The target was a bacterial DUF2237 domain-containing protein.

Target sequence: MANQKNVLGTTLKLCCGNTGYTREGFCYVPEGDIGNHSVCAIVSEEFLNYSLSRGNDLITPNPMYQFKGLKPGDKWCLCAMRWREALNMDVAPKIDLEATNEAALTIIPLETLQQFSYKN

Starting nanobody, numbered sequentially along the chain: QVQLQESGGGLVQAGGSLRLSCAASGSSISDYALGWYRQAPGKLRELVAAISSGGITVYADSVKGRFTISRDNAKNTVYLQMNSLKAEDTAVYYCNAEKAIIDLSTQYWGQGTQVTVSS

Backbone model:
């Protein structure tokens, strides 16, 4: 897991404290991650509502899974296919490229990800 | 565990209408988000319309005002009413049921039904 690379070809950086398939804060994509949770996104209200409409409630706390719920501005490791779908629906959130795993490139072109780079 | 079967596809002239149905079996769809996707040859499958378990809808910009998704949980069925059809709507249409727990999803897909819009 350590030494995975981001979409820029450098060492993958931390996304957010307890996100990621492994819940280690990095968007690691191990062999068992069929969903490819590679995209470190800064979620927006629009994305969260879209995600809810698709049956993925990321807003409501879920204590069974130690999940506090997300608010606009929070970072989360998203499924790459879900991010691409959000893009096609015009609700894709901005991306932290240094924290986005290179595995995202199997689904999303680099130039597309770069257009959504988060600057803060 | 959920099986989905689409129906209602076919050949239609531009400007015409079709109503797609997707019947589910195996389990109730009440707790699932339901969606219609389409895939034209050489293109990626794209979301057309979705409806949450609570009735919240979303539509692709290309179909807003022309397509309407609805669900009938008692009949375990989701519908897509397609009006003012255009040649670019030609695709295989797939029914989808999805439920996720914190970005970890379970999805079920139908086999698809062909919609062909002639000019």

All structures and binding effects reported here were computed, and none was measured.

The first mutant was L34D+S52T+D103N. In the nanobody, L34 (CDR1) grazed target R54, S52 (CDR2) lay against target S53, and D103 (CDR3) hydrogen-bonded to target H37, N56 and C79. Introduced into the starting design, the changes produced a large predicted loss in binding. No reliable complex emerged. A charge at the normally buried position 34 or its removal from 103 could have been responsible.

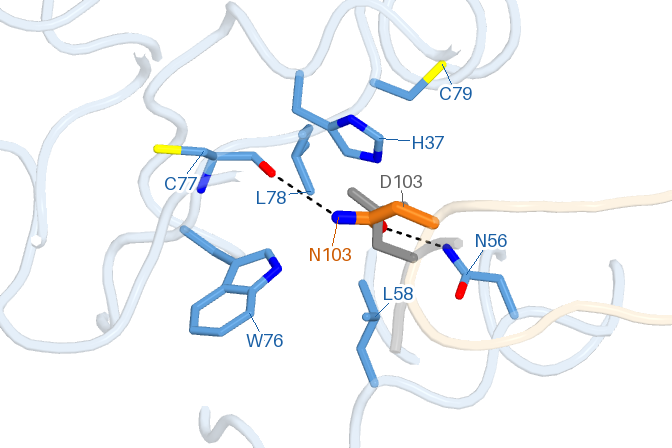
D103N is shown near target H37, N56 and C79, with the old side chain gray, the new one orange and target residues blue. These views use one predicted model apiece and draw its polar contacts as dashes; the text counts only contacts that most of the models share.

I101L altered a CDR3 residue resting on target Y65. Its predicted affinity was far lower than that of the incumbent, still the starting design. The mutant could not be placed with confidence, suggesting that side-chain shape mattered beyond hydrophobicity.

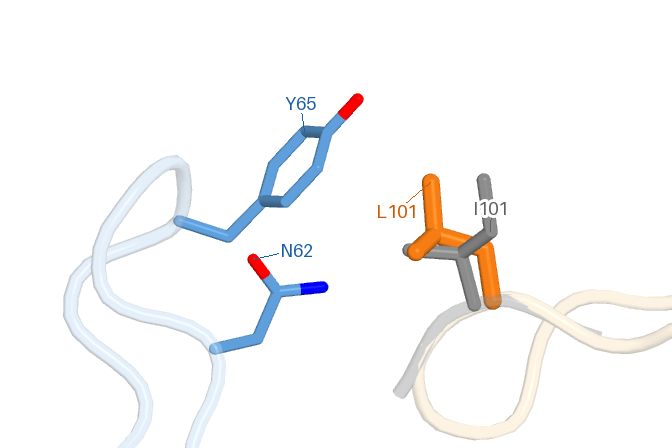
I101L is shown with target N62 and Y65.

A33T+S52N+A100I replaced small residues touching target R54, S53 and N56, respectively; A100 also shared a backbone hydrogen bond with target G55. The combination raised predicted affinity and became the incumbent. T33 and N52 hydrogen-bonded to the backbone of target R54 and S53, while I100 packed against target G55, N56 and R82. These additions apparently outweighed lost contacts, including the G55 bond and one from nanobody N96 to target R54, although no single change could be credited.

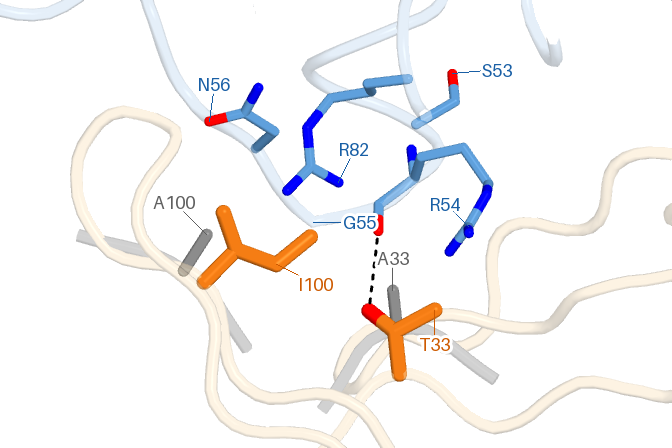
A100I and A33T are shown with target S53, R54, G55, N56 and R82.

I101P substituted proline for the isoleucine contacting target Y65. It produced a large loss in computed binding, with no dependable binding mode. Proline restricts the backbone and may have distorted CDR3.

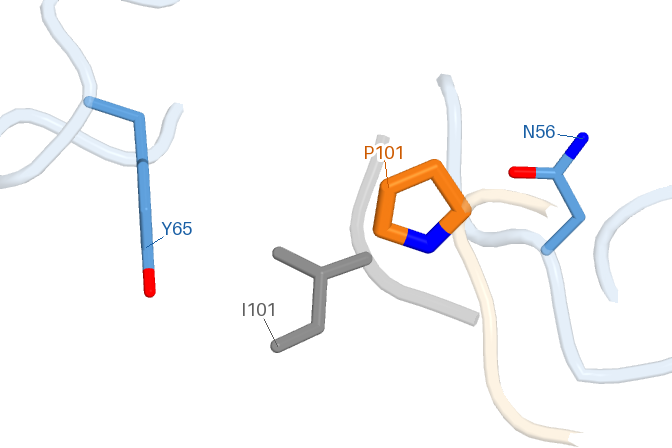
I101P is overlaid on the incumbent's pose beside target N56 and Y65.

I101Y placed an aromatic ring at the same contact with target Y65. Its predicted affinity was lower than the incumbent's. Y101 retained that contact and hydrogen-bonded to target N62, so the contacts did not explain the decline. Isoleucine's branching near the backbone, absent from all three replacements, may have supported the loop's shape.

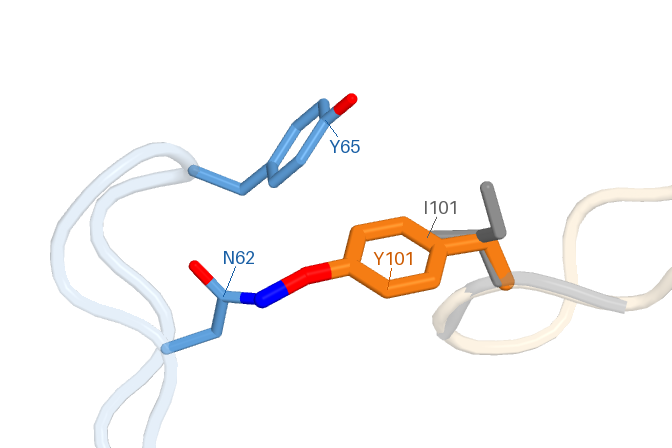
I101Y is shown with target N62 and Y65.

T33I+N52F+D103S replaced both hydrogen-bonding partners of the target's S53–R54 backbone, along with the aspartate, which now also formed a salt bridge with target R82. Against the incumbent, it sharply lowered predicted affinity. No credible complex was obtained, plausibly because several polar interactions were removed at once.

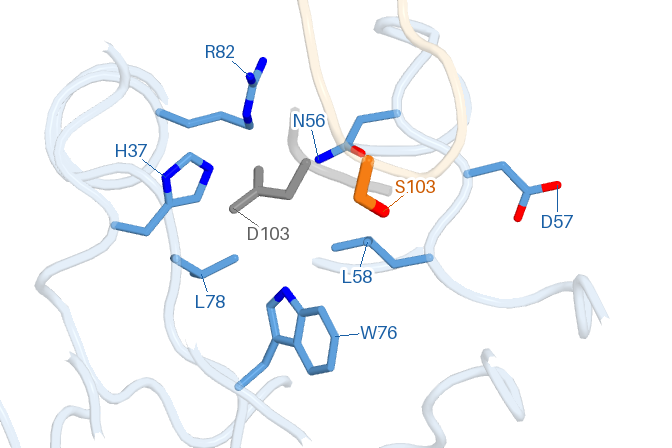
D103S is overlaid on the incumbent's pose among target H37, N56, L78 and R82.

I102F enlarged a CDR3 residue nestled among target N62, Y65, F67 and W76. It produced a large predicted loss in binding and left the pose unresolved. This largely aromatic pocket probably lacked room for a rigid ring.

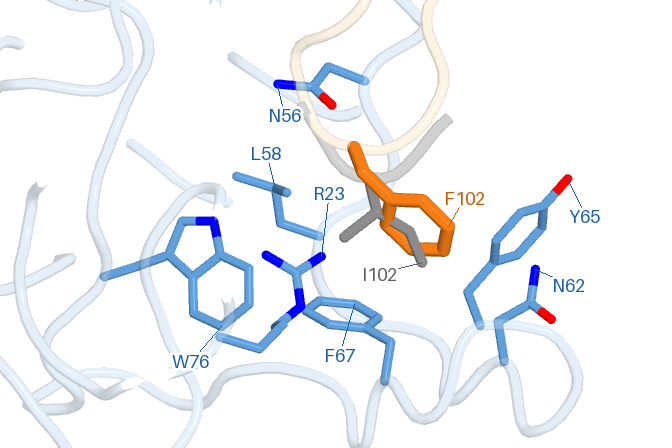
I102F is shown with target N62, Y65, F67 and W76.

Y59R changed a CDR2 residue that only brushed target M89. Its predicted affinity was higher, and it became the incumbent. R59 made equally marginal contact, leaving the gain unexplained by the interface contacts.

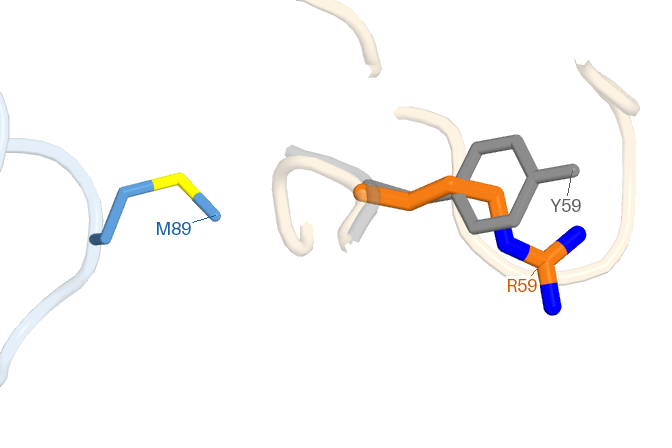
Y59R is shown with target M89.

I100L exchanged the isoleucine lying against target G55, N56 and R82 for its isomer. Relative to the incumbent, it lowered computed affinity. L100 touched the same residues, but the salt bridge from nanobody D103 to target R82 disappeared. The different branching may have disturbed that neighboring pair.

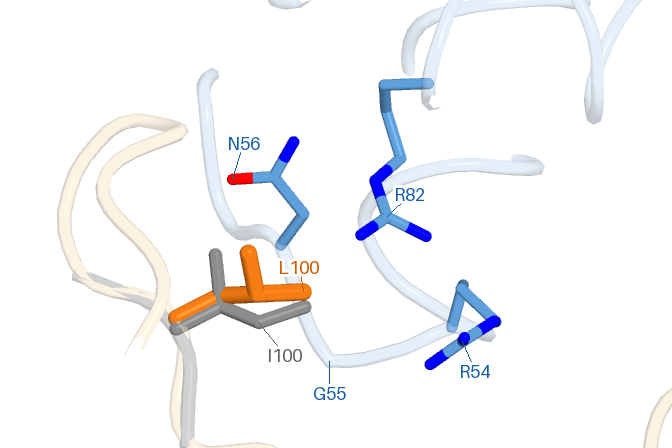
I100L is shown with target G55, N56 and R82.

I102W put tryptophan in place of the isoleucine contacting target N62, Y65, F67 and W76. Predicted binding fell steeply, and no trustworthy pose was found. As with phenylalanine, crowding of the pocket was a likely cause.

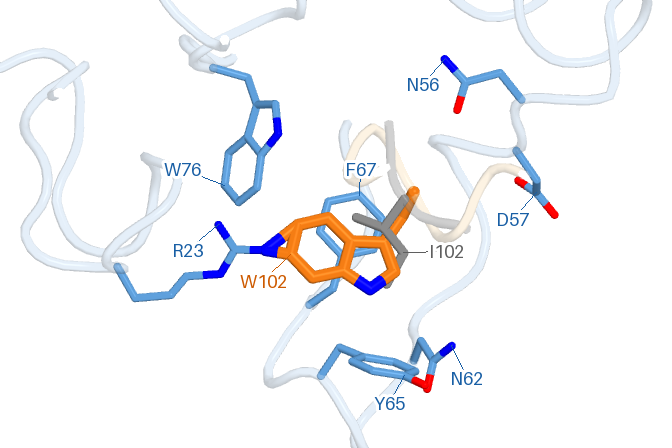
I102W is shown with target N62, Y65, F67 and W76.

V58I added a carbon to a CDR2 residue touching target Y50. Its predicted affinity was about the same as the incumbent's, and it was not retained. I58 also reached target S53, R54 and M89, suggesting that this site accommodated extra packing without rewarding it.

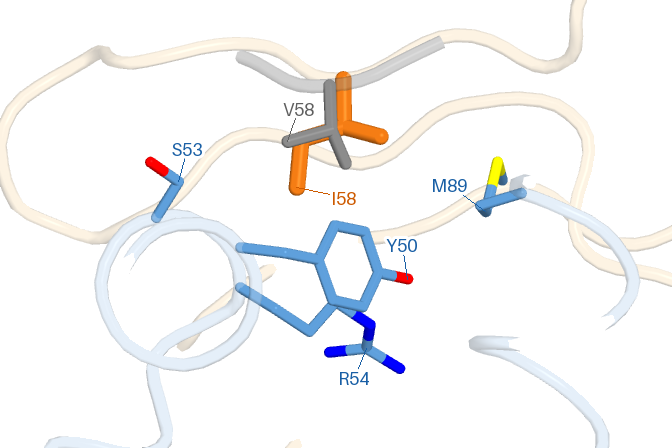
V58I is shown with target Y50, S53, R54 and M89.

E98D shortened a CDR3 side chain that formed salt bridges with target R54 and R82. It raised predicted affinity and was carried forward. D98 paired only with target R54, while nanobody S105 gained a hydrogen bond to target R82. The shorter acid may have let the loop engage the two arginines more favorably.

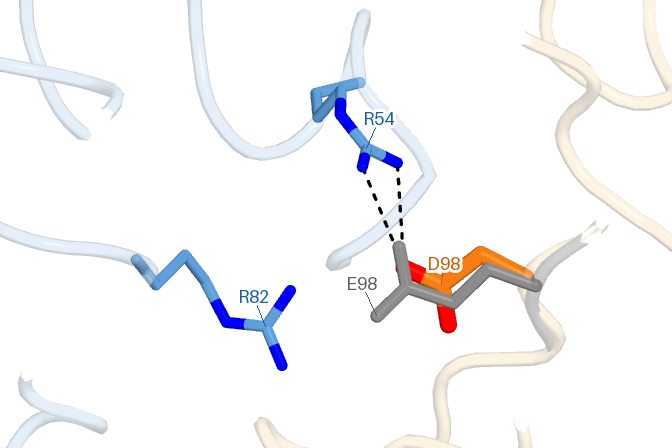
E98D is shown with target R54 and R82.

N52T+I100S+I102F altered the hydrogen-bonding partner of target S53, the residue covering target G55, N56 and R82, and the occupant of the aromatic pocket. The set produced a large predicted loss in binding, without a well-defined complex. I102F had done likewise alone, so little could be inferred about the other two changes.

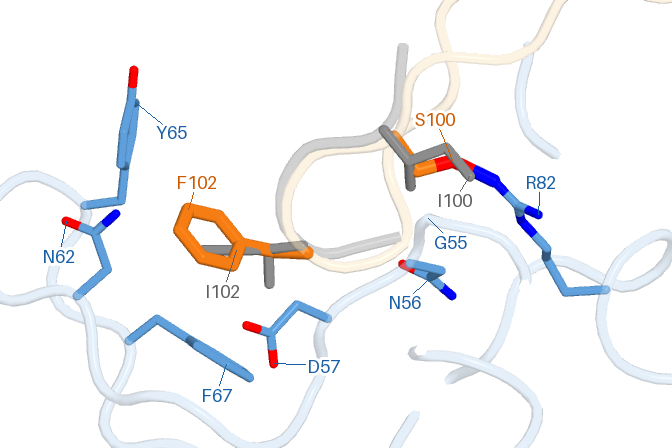
I102F and I100S are shown with target G55, N56, Y65, F67 and R82.

D103A truncated the aspartate that hydrogen-bonded to target H37, N56 and C79, touched target L78 and paired with target R82. Its predicted affinity was far below the incumbent's, and its placement was uncertain. This isolated change suggested that the carboxylate anchored CDR3, consistent with both earlier mutants that lacked it.

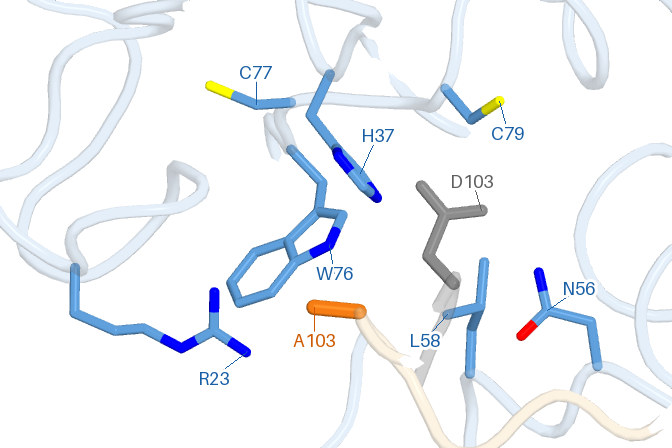
D103A is shown with target H37, N56 and C79.

L104P replaced the CDR3 leucine leaning on target Y21. With the incumbent as the baseline, it greatly lowered predicted affinity. No convincing pose remained; proline may have both sacrificed hydrophobic packing and strained the backbone next to nanobody D103.

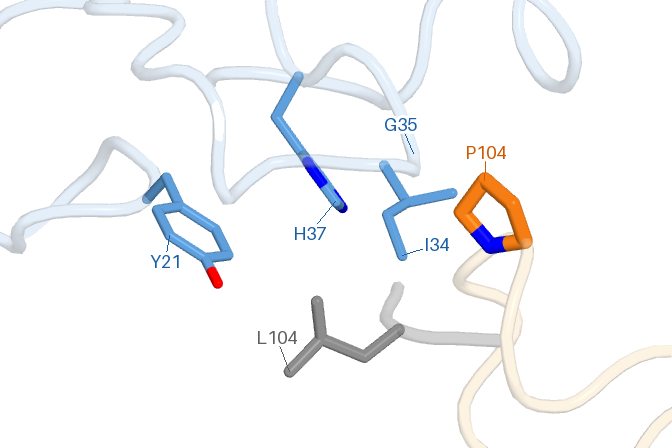
L104P is overlaid on the incumbent's pose near target Y21 and H37.

G54K+R59Y+D98E changed a CDR2 glycine with no persistent target contact and reverted two residues, R59 at the edge of target M89 and D98 paired with target R54. It produced a loss in predicted binding. K54 made no lasting contact, and E98 again bridged both target arginines while nanobody S105 lost its bond to target R82. Undoing two earlier gains could account for the decline, leaving the lysine's effect unknown.

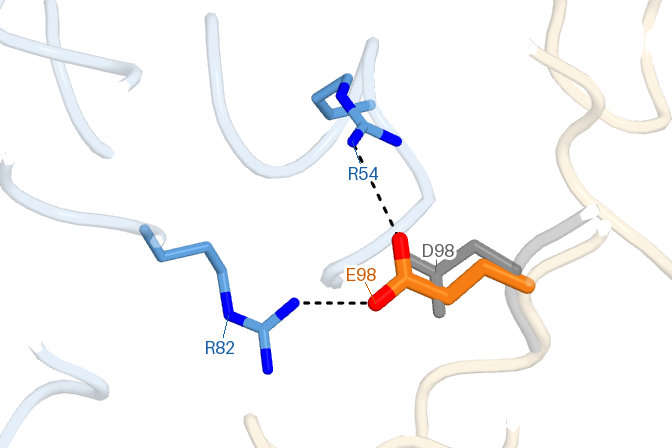
D98E is shown with target R54 and R82.

I100Y introduced a ring where isoleucine packed against target G55, N56 and R82. Its predicted affinity was far lower than the incumbent's. Y100 kept those contacts and hydrogen-bonded to target R82, but nanobody D98 switched its salt bridge from target R54 to R82, and D103 lost packing against target H37. Like leucine, tyrosine seemed to unsettle the surrounding charge pairs.

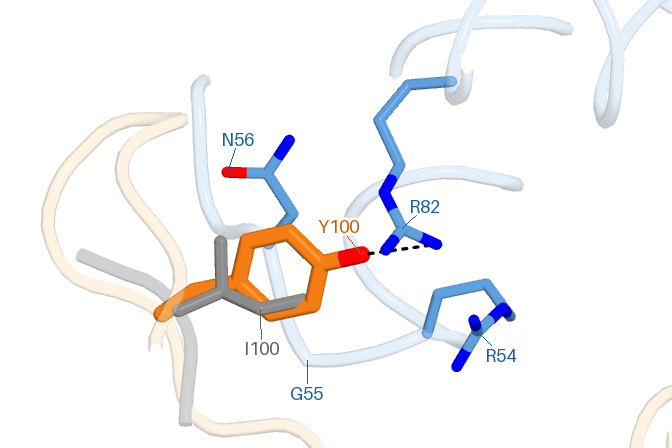
I100Y is shown with target R54, G55, N56 and R82.

The best design overall carried A33T+S52N+Y59R+E98D+A100I. It had a confidently modelled interface and was predicted to bind far better than the starting nanobody.

Final sequence: QVQLQESGGGLVQAGGSLRLSCAASGSSISDYTLGWYRQAPGKLRELVAAINSGGITVRADSVKGRFTISRDNAKNTVYLQMNSLKAEDTAVYYCNADKIIIDLSTQYWGQGTQVTVSS

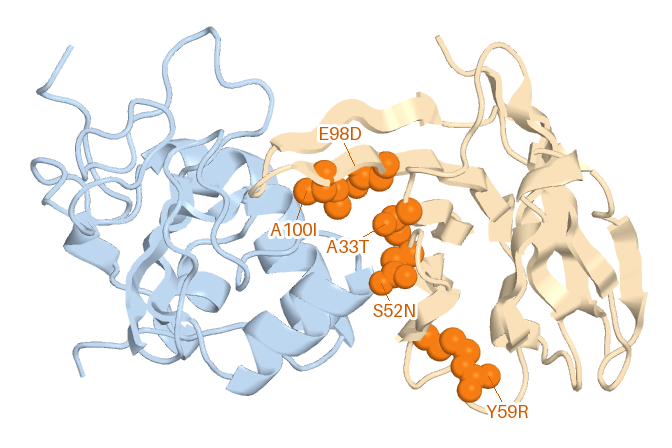
The final complex is shown with the target pale blue, the nanobody pale orange and side chains differing from the start as orange spheres.

The predictions favored a binder that met this target with compact, closely fitted CDR3 side chains. Aspartate was preferred at 103, within the polar network of target H37, N56, C79 and R82, and at 98, opposite target R54. Isoleucine was preferred at 100 against target G55, N56 and R82, at 101 against target Y65, and at 102 in the pocket lined by target Y65, F67 and W76. Leucine at 104 covered target Y21.

Outside CDR3, the favored design used small polar residues, T33 and N52, to hydrogen-bond to the target's S53–R54 backbone, although their benefit was seen only together with I100. Framework Y37 bonded to target R54 and E85, position 58 accepted valine or isoleucine, and arginine was favored at 59 for unclear reasons. The predictions argued against aromatic rings at 100–102, leucine at 100 or 101, proline at 101 or 104, and removal of the carboxylate at 103.